Engineer: The target is a YugN-like family protein from Paenibacillus. Its site mixes acidic side chains, lysines and leucines across helices, strands and the chain's end. How does an antibody Fv satisfy charged and oily groups so close together?

Target: MIIDDSGLKGLQAELADLDESSEKLGFVRWQWEYYRATYDLKIEDQPNREDYFLRINTRAVEGKLENPSAVLAVEDVYIGRASFPHGLDYESPIPDAILKSAKQKLAALKQLLA

Starting Fv: VH: QVQLLESGAVLARPGTSVKISCKASGFRFLLYWIHWVKQRPGQGLEWIGGNNAGRGITMYDPKFQGRVTITADTSTSTVFMELSSLRSEDTAVYYCARLGSRRDQYWGQGTLVTVSS VL: DIQMTQSPSSLSASVGDRVTITCKASQDLYGFLSWYQQKPEKAPKSLIYYADDLEDGVPSRFSGSGSGTDYTLTISSLQPEDFATYYCLQTYSFPWTFGGGTKVEIK

Computed backbone of the complex, before any changes:
Amino acid sequence: MIIDDSGLKGLQAELADLDESSEKLGFVRWQWEYYRATYDLKIEDQPNREDYFLRINTRAVEGKLENPSAVLAVEDVYIGRASFPHGLDYESPIPDAILKSAKQKLAALKQLLA
Amino acid sequence: QVQLLESGAVLARPGTSVKISCKASGFRFLLYWIHWVKQRPGQGLEWIGGNNAGRGITMYDPKFQGRVTITADTSTSTVFMELSSLRSEDTAVYYCARLGSRRDQYWGQGTLVTVSS
Amino acid sequence: DIQMTQSPSSLSASVGDRVTITCKASQDLYGFLSWYQQKPEKAPKSLIYYADDLEDGVPSRFSGSGSGTDYTLTISSLQPEDFATYYCLQTYSFPWTFGGGTKVEIK
Repeated sequence: MIIDDSGLKGLQAELADLDESSEKLGFVRWQWEYYRATYDLKIEDQPNREDYFLRINTRAVEGKLENPSAVLAVEDVYIGRASFPHGLDYESPIPDAILKSAKQKLAALKQLLA
Repeated sequence: QVQLLESGAVLARPGTSVKISCKASGFRFLLYWIHWVKQRPGQGLEWIGGNNAGRGITMYDPKFQGRVTITADTSTSTVFMELSSLRSEDTAVYYCARLGSRRDQYWGQGTLVTVSS
Repeated sequence: DIQMTQSPSSLSASVGDRVTITCKASQDLYGFLSWYQQKPEKAPKSLIYYADDLEDGVPSRFSGSGSGTDYTLTISSLQPEDFATYYCLQTYSFPWTFGGGTKVEIK
């Protein structure tokens, strides 16, 4: 599921600032190349024994991701159900409470970067 | 090194306008909000508004929104604040600042605006 | 708009005293509160961001705490250079609002 109303799409920040702000909210950065990273947040649905991941996709618009002064642009924001061993299921419905929690974290990140 | 350099002190008459500037250097101007803060003599700090030039967004405190205009020139990394219909209570020091909930906040040196007949 | 009530408005203290300054918000700030120090005829200086994070170069005797609507700045052992006016700022929502300030004076 894409979260279109996050207000984050197109936001640009230095890698160091985005790392610090996202880490305060529990995000973990994943990177497999020099120009792209995701910031992932695990959201647990303990009553239903399901885990969801909120994923913020980014790309470098200036420099490489080994440099703290690189500039990242936020692309799409996704939320998906964890589907072991198959990764993320972006097609299954997201419970309202989980989506609300995700949107609160996105709003907080936006405010940290203001 | 980060610097916010404000324009010089202004002496103005009531009913006129003033435009003051804040030139940013030492950081990527388009990535940050620049805010304006008023301090009357012997008084506290008061937020006026802020501008994010990279996103083209400006926000104002409603108390000022009819008389204050904040603009930016991205080619010179400069933010401006224009205050119109000046009154004696507009006599204050006006700071530009990089503020927020993140580390590495910075303040300009302040611009004294004096409004007198 | 978020109302910020800062207390006390002034206090007198001696070198070595523990000083506490409080800001109360009219609604939950979720940690979006910063603290500033201002000496006469000087620009403010940033001390603490995001409720309890110390800016680089700020002495460890300064600390921030609190959550929800109640936030505190503490100076654990007041030094001569700490006599100043202190302000909080909520950064949770626009318009941003400062507390009224606390003047810390020598006793």

Analyst: All structures and outcomes here are computed, so every statement about binding is a prediction, not a measurement. Numbering runs sequentially along each chain, and residues without VH or VL belong to the target.

Engineer: What comes of tyrosine in place of VH Trp33, with glutamate in place of VH Ile57?

Analyst: The pair comes out ahead in the prediction and becomes the baseline. In CDR-H1, tyrosine rests against the terminal Ala114, as tryptophan does. In CDR-H2, isoleucine has no lasting contact, while glutamate grazes Lys110. Opposite charges may help, but this trial cannot separate the edits.

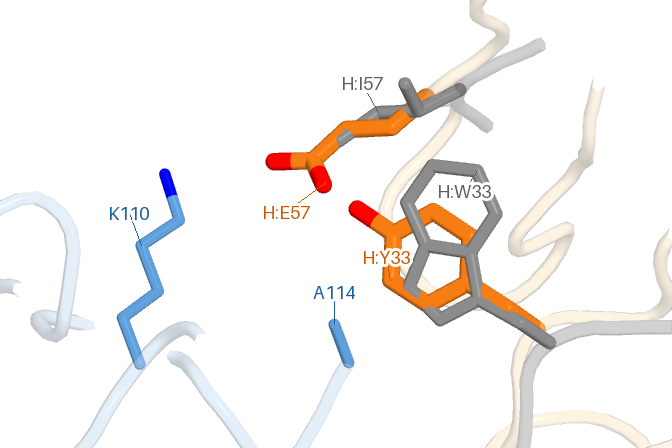
Tyrosine in place of VH Trp33 and glutamate in place of VH Ile57 near Ala114 and Lys110, with old side chains gray, new ones orange and target residues blue. These views use one predicted model apiece and draw its polar contacts as dashes; the discussion ignores those that don't recur across predictions.

Engineer: And glutamate in place of VL Tyr50, in CDR-L2?

Analyst: That is expected to hurt. Tyrosine lies against Lys24 and Leu112, and glutamate keeps both while forming a salt bridge with the lysine. The contacts don't explain the setback, though a ring may suit the oily leucine better than a charge does.

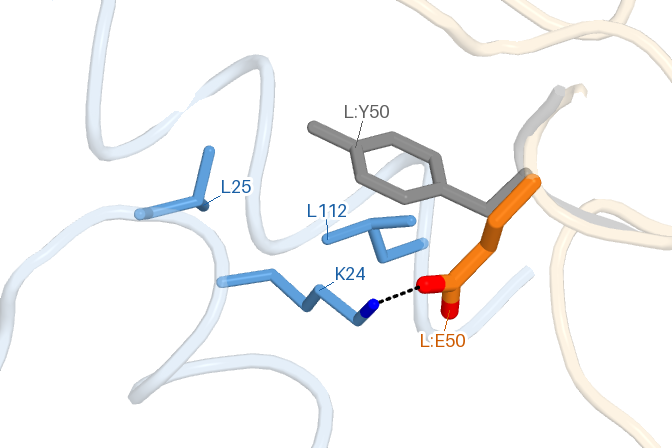
Glutamate in place of VL Tyr50, with Lys24, Leu25 and Leu112.

Engineer: How about asparagine in place of VH Arg28, in CDR-H1?

Analyst: It comes out behind in the prediction. Arginine forms salt bridges with Glu14 and Glu62, hydrogen-bonds to the Ser69 backbone and leans on Val71. Asparagine, shorter and neutral, only brushes the glutamates and valine, so reach and charge probably both matter.

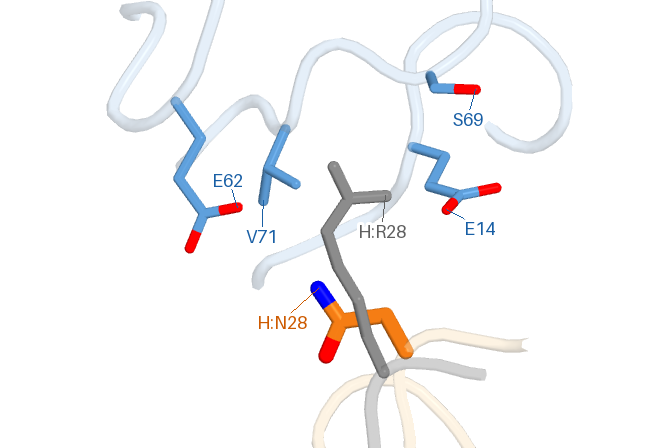
Asparagine in place of VH Arg28, with Glu14, Glu62, Ser69 and Val71.

Engineer: Take tyrosine in place of VH Arg103, plus histidine in place of VL Thr91.

Analyst: Together they are expected to hurt. In CDR-H3, the arginine's salt bridge with Glu20 gives way to simple packing. In CDR-L3, the backbone hydrogen bond to Gln111 disappears, leaving histidine in faint contact. Either loss could be responsible.

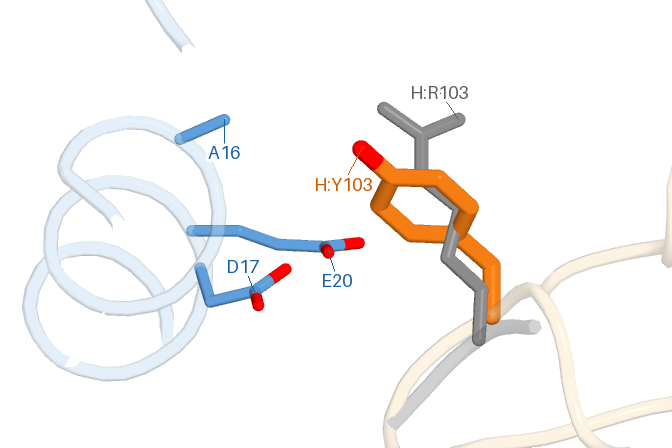
Tyrosine in place of VH Arg103, with Ala16, Asp17 and Glu20.

Engineer: What does proline in place of VL Tyr50 do?

Analyst: The prediction puts it behind the baseline. Proline loses Leu112 and hardly reaches Lys24, and VL Thr91 loses its bond to Gln111. VL Trp96 gains contact with Ala114, but that apparently cannot replace the broad aromatic surface.

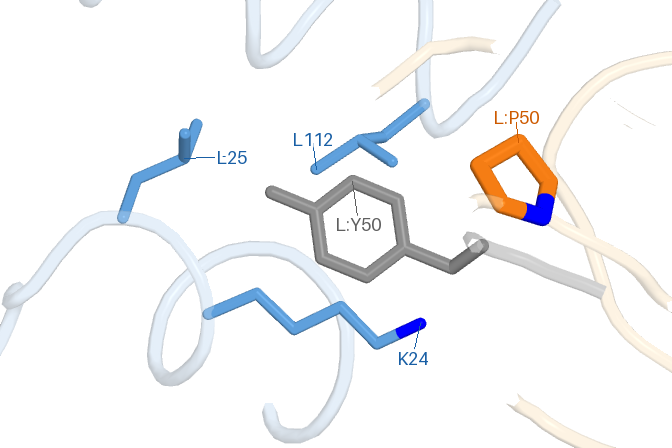
Proline in place of VL Tyr50, with Lys24, Leu25 and Leu112.

Engineer: And glycine in place of VH Arg28?

Analyst: This edit is expected to hurt. With no side chain, the position gives up the salt bridges, the Ser69 bond and the Val71 contact, and gains nothing in return.

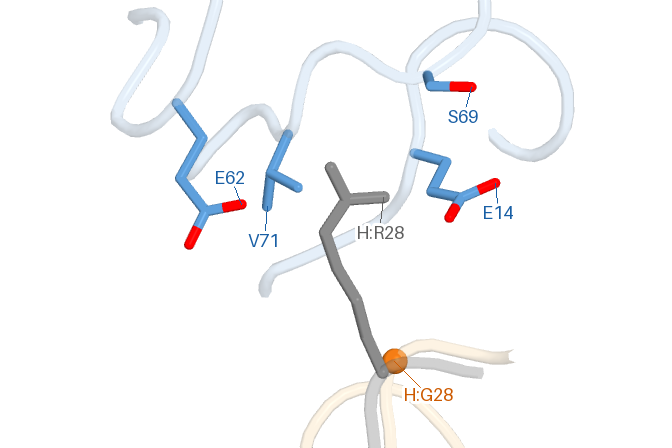
Glycine in place of VH Arg28, with Glu14, Glu62, Ser69 and Val71.

Engineer: What about serine in place of VL Phe94, in CDR-L3?

Analyst: It comes out about level in the prediction, so the baseline stays. Phenylalanine only skims Gln111 and Ala114, and serine makes no lasting contact. The ring seems to contribute little in this design.

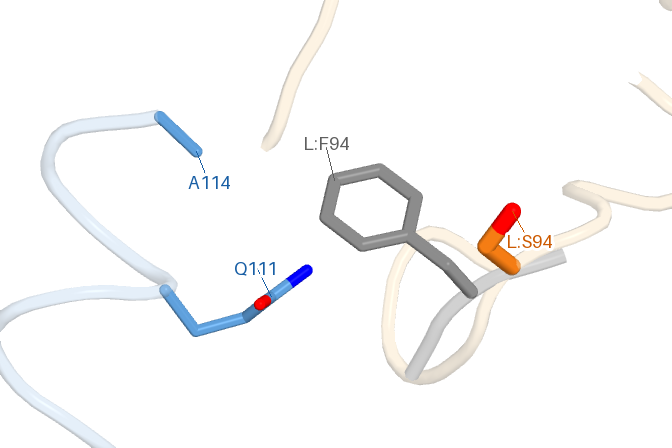
Serine in place of VL Phe94, with Gln111 and Ala114.

Engineer: How does valine in place of VH Arg102, in CDR-H3, fare?

Analyst: It falls behind in the prediction. Arginine pairs with Asp17, lies against Leu113 and hydrogen-bonds to its backbone. Valine merely grazes Ser21 and Leu112, and is probably too short to engage this surface well.

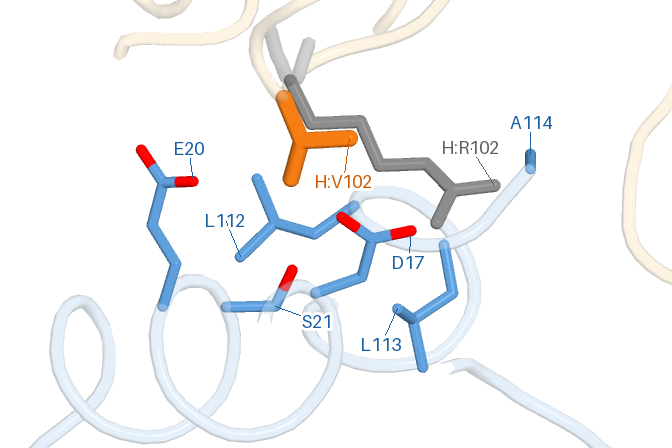
Valine in place of VH Arg102, with Asp17, Ser21, Leu112 and Leu113.

Engineer: Consider lysine in place of VH Leu99, also in CDR-H3, with phenylalanine in place of VH Arg102.

Analyst: Little change is expected, and neither is kept. Lysine, like leucine, makes only glancing contact near Ala114. Phenylalanine gives up the arginine's polar bonds but spreads over Ala16, Asp17 and Glu20, while VL Trp96 replaces VL Thr91 in bonding to Gln111. New contacts may offset the lost ones, though neither edit can be credited alone.

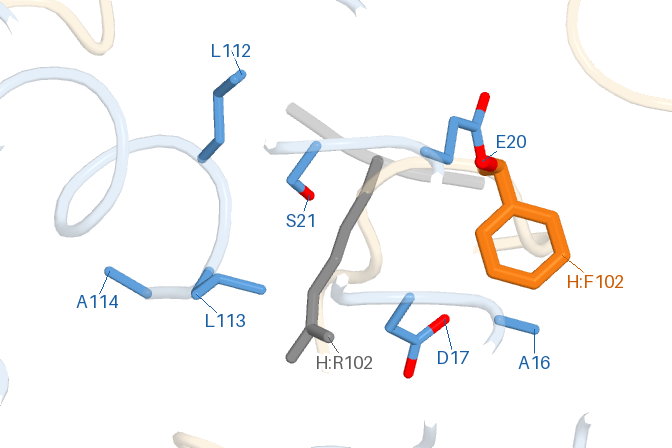
Phenylalanine in place of VH Arg102, with Ala16, Asp17, Glu20 and Leu113.

Engineer: And arginine in place of VL Tyr49, with phenylalanine in place of VL Asp53?

Analyst: That pair comes out far behind in the prediction. At framework position 49, a hydrogen bond to Glu20 becomes a salt bridge. In CDR-L2, phenylalanine touches Lys24 but lacks aspartate's salt bridge to it, and VL Thr91 loses its Gln111 bond. Leaving the lysine unpaired may be costly, but the arginine could share the blame.

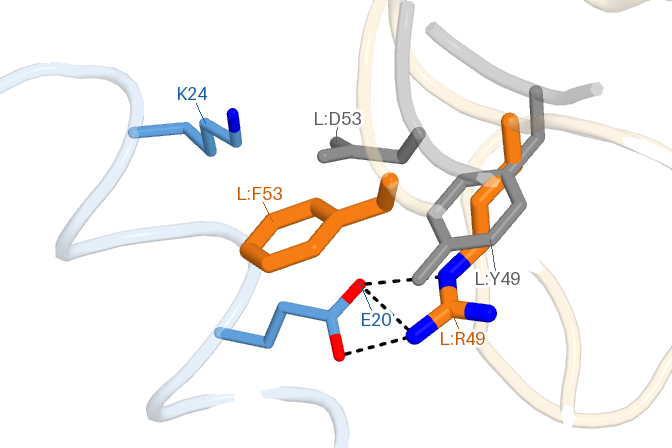
Arginine in place of VL Tyr49 and phenylalanine in place of VL Asp53, with Glu20 and Lys24.

Engineer: What happens with isoleucine in place of VH Arg28?

Analyst: It is expected to hurt. Isoleucine sits loosely by Glu62 and Val71, with none of arginine's polar bonds. VH Tyr32 picks up a hydrogen bond to Glu14, yet an oily side chain still seems a poor match for this acidic patch.

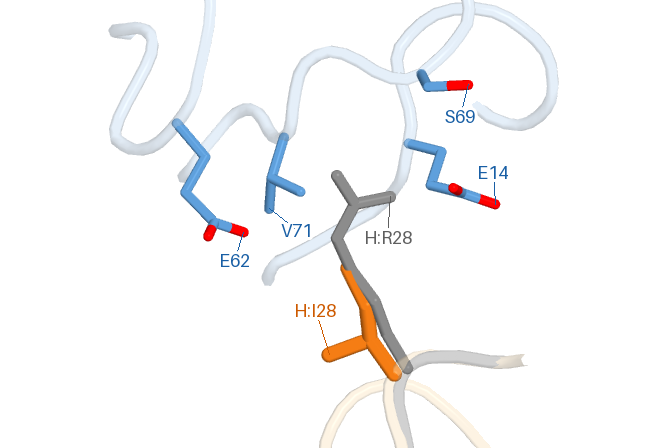
Isoleucine in place of VH Arg28, with Glu14, Glu62, Ser69 and Val71.

Engineer: And glutamate in place of VL Asp53?

Analyst: The prediction is essentially a tie, and aspartate stays. Glutamate keeps the Lys24 salt bridge, adds packing there and avoids aspartate's close approach to the like-charged Glu20. Either acid appears to serve.

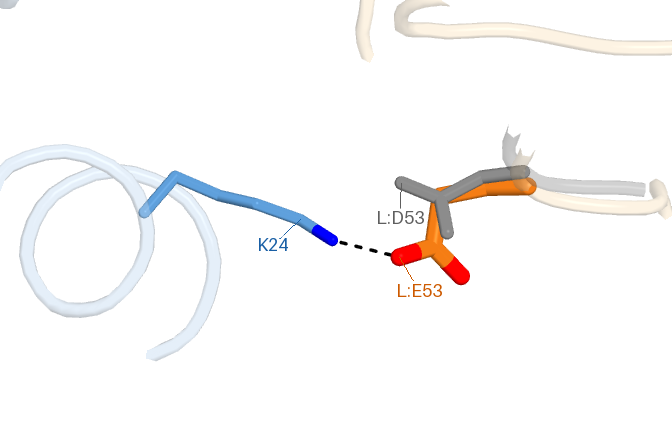
Glutamate in place of VL Asp53, with Lys24.

Engineer: What of lysine in place of VH Arg28, with tyrosine in place of VH Arg102?

Analyst: They are expected to hurt badly. Lysine retains Glu14, Ser69 and Val71 but misses Glu62, perhaps because its compact tip spans less than arginine's. Tyrosine lies against Leu112 and Leu113 without the Asp17 salt bridge or the backbone bond. Both acids lose a charged partner, but each edit's share is unknown.

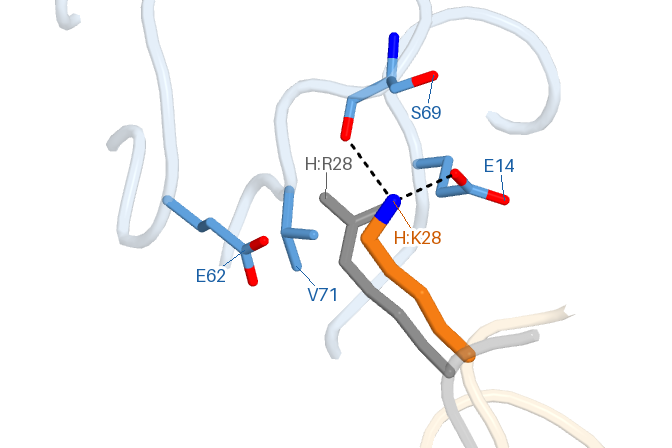
Lysine in place of VH Arg28, with Glu14, Glu62, Ser69 and Val71.

Engineer: Suppose we put tryptophan in place of VH Tyr33, restoring the original.

Analyst: That is expected to help, and it becomes the baseline. Both rings meet Ala114, but now VL Trp96 does too, suggesting a snugger fit around the target's end. Only VH Glu57 now differs from the start, so the earlier gain appears to belong to it.

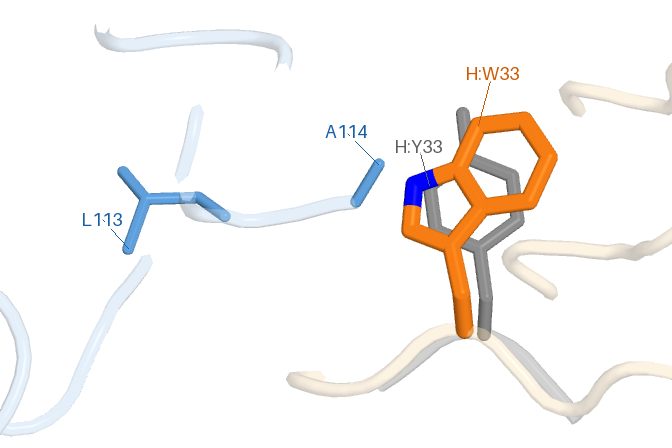
Tryptophan in place of VH Tyr33, with Leu113 and Ala114.

Engineer: And leucine in place of VL Phe32, in CDR-L1?

Analyst: Leucine comes out ahead in the prediction and is kept. It holds on to Gln111 and Leu112 while releasing Ala108. VL Tyr50 gains a hydrogen bond to the Lys24 backbone, although VH Glu57 loses a salt bridge it makes with Lys110 in the preceding baseline. The smaller side chain may let its neighbors settle better.

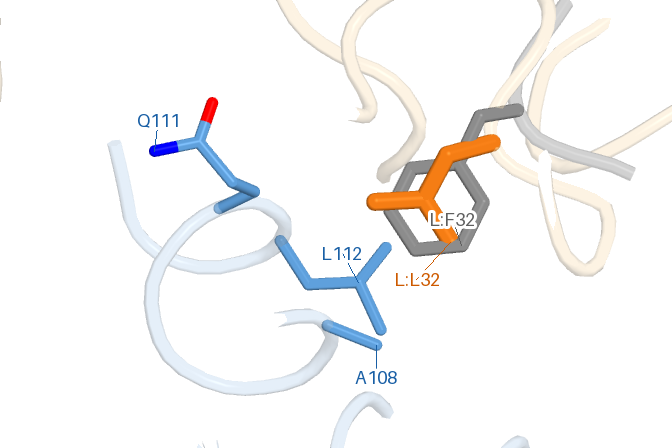
Leucine in place of VL Phe32, with Ala108, Gln111 and Leu112.

Engineer: Which design is best overall?

Analyst: The one carrying VH Glu57 and VL Leu32. It is predicted to be far ahead of the start, with a confidently modeled interface.

Final Fv: VH: QVQLLESGAVLARPGTSVKISCKASGFRFLLYWIHWVKQRPGQGLEWIGGNNAGRGETMYDPKFQGRVTITADTSTSTVFMELSSLRSEDTAVYYCARLGSRRDQYWGQGTLVTVSS VL: DIQMTQSPSSLSASVGDRVTITCKASQDLYGLLSWYQQKPEKAPKSLIYYADDLEDGVPSRFSGSGSGTDYTLTISSLQPEDFATYYCLQTYSFPWTFGGGTKVEIK

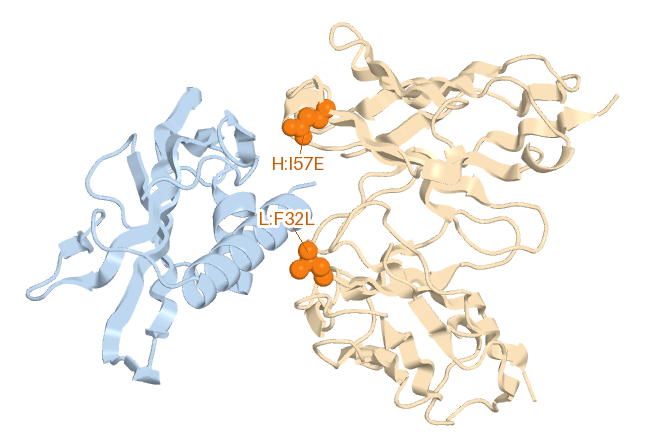
The final complex, with the target pale blue, the binder pale orange and side chains that differ from the start as orange spheres.

Engineer: So what does this target want from a binder?

Analyst: The predictions favor long, positive side chains facing its acids, most clearly VH Arg28 at Glu14 and Glu62. VH Arg102 meets Asp17, though phenylalanine ties there alongside VH Lys99. VH Arg103 and VL Tyr49 meet Glu20, and an acid at VL 53 pairs with Lys24, but these are replaced by different chemistry only in paired edits.

Around the target's last helix and terminus, they favor VL Tyr50, leucine at VL 32 and tryptophan at VH 33. Glutamate is preferred to isoleucine at VH 57, despite having no lasting contact in the final model, and VL 94 tolerates serine. They disfavor short, neutral residues at VH 28, valine at VH 102, and trading the VL Tyr50 ring away, even for a salt bridge.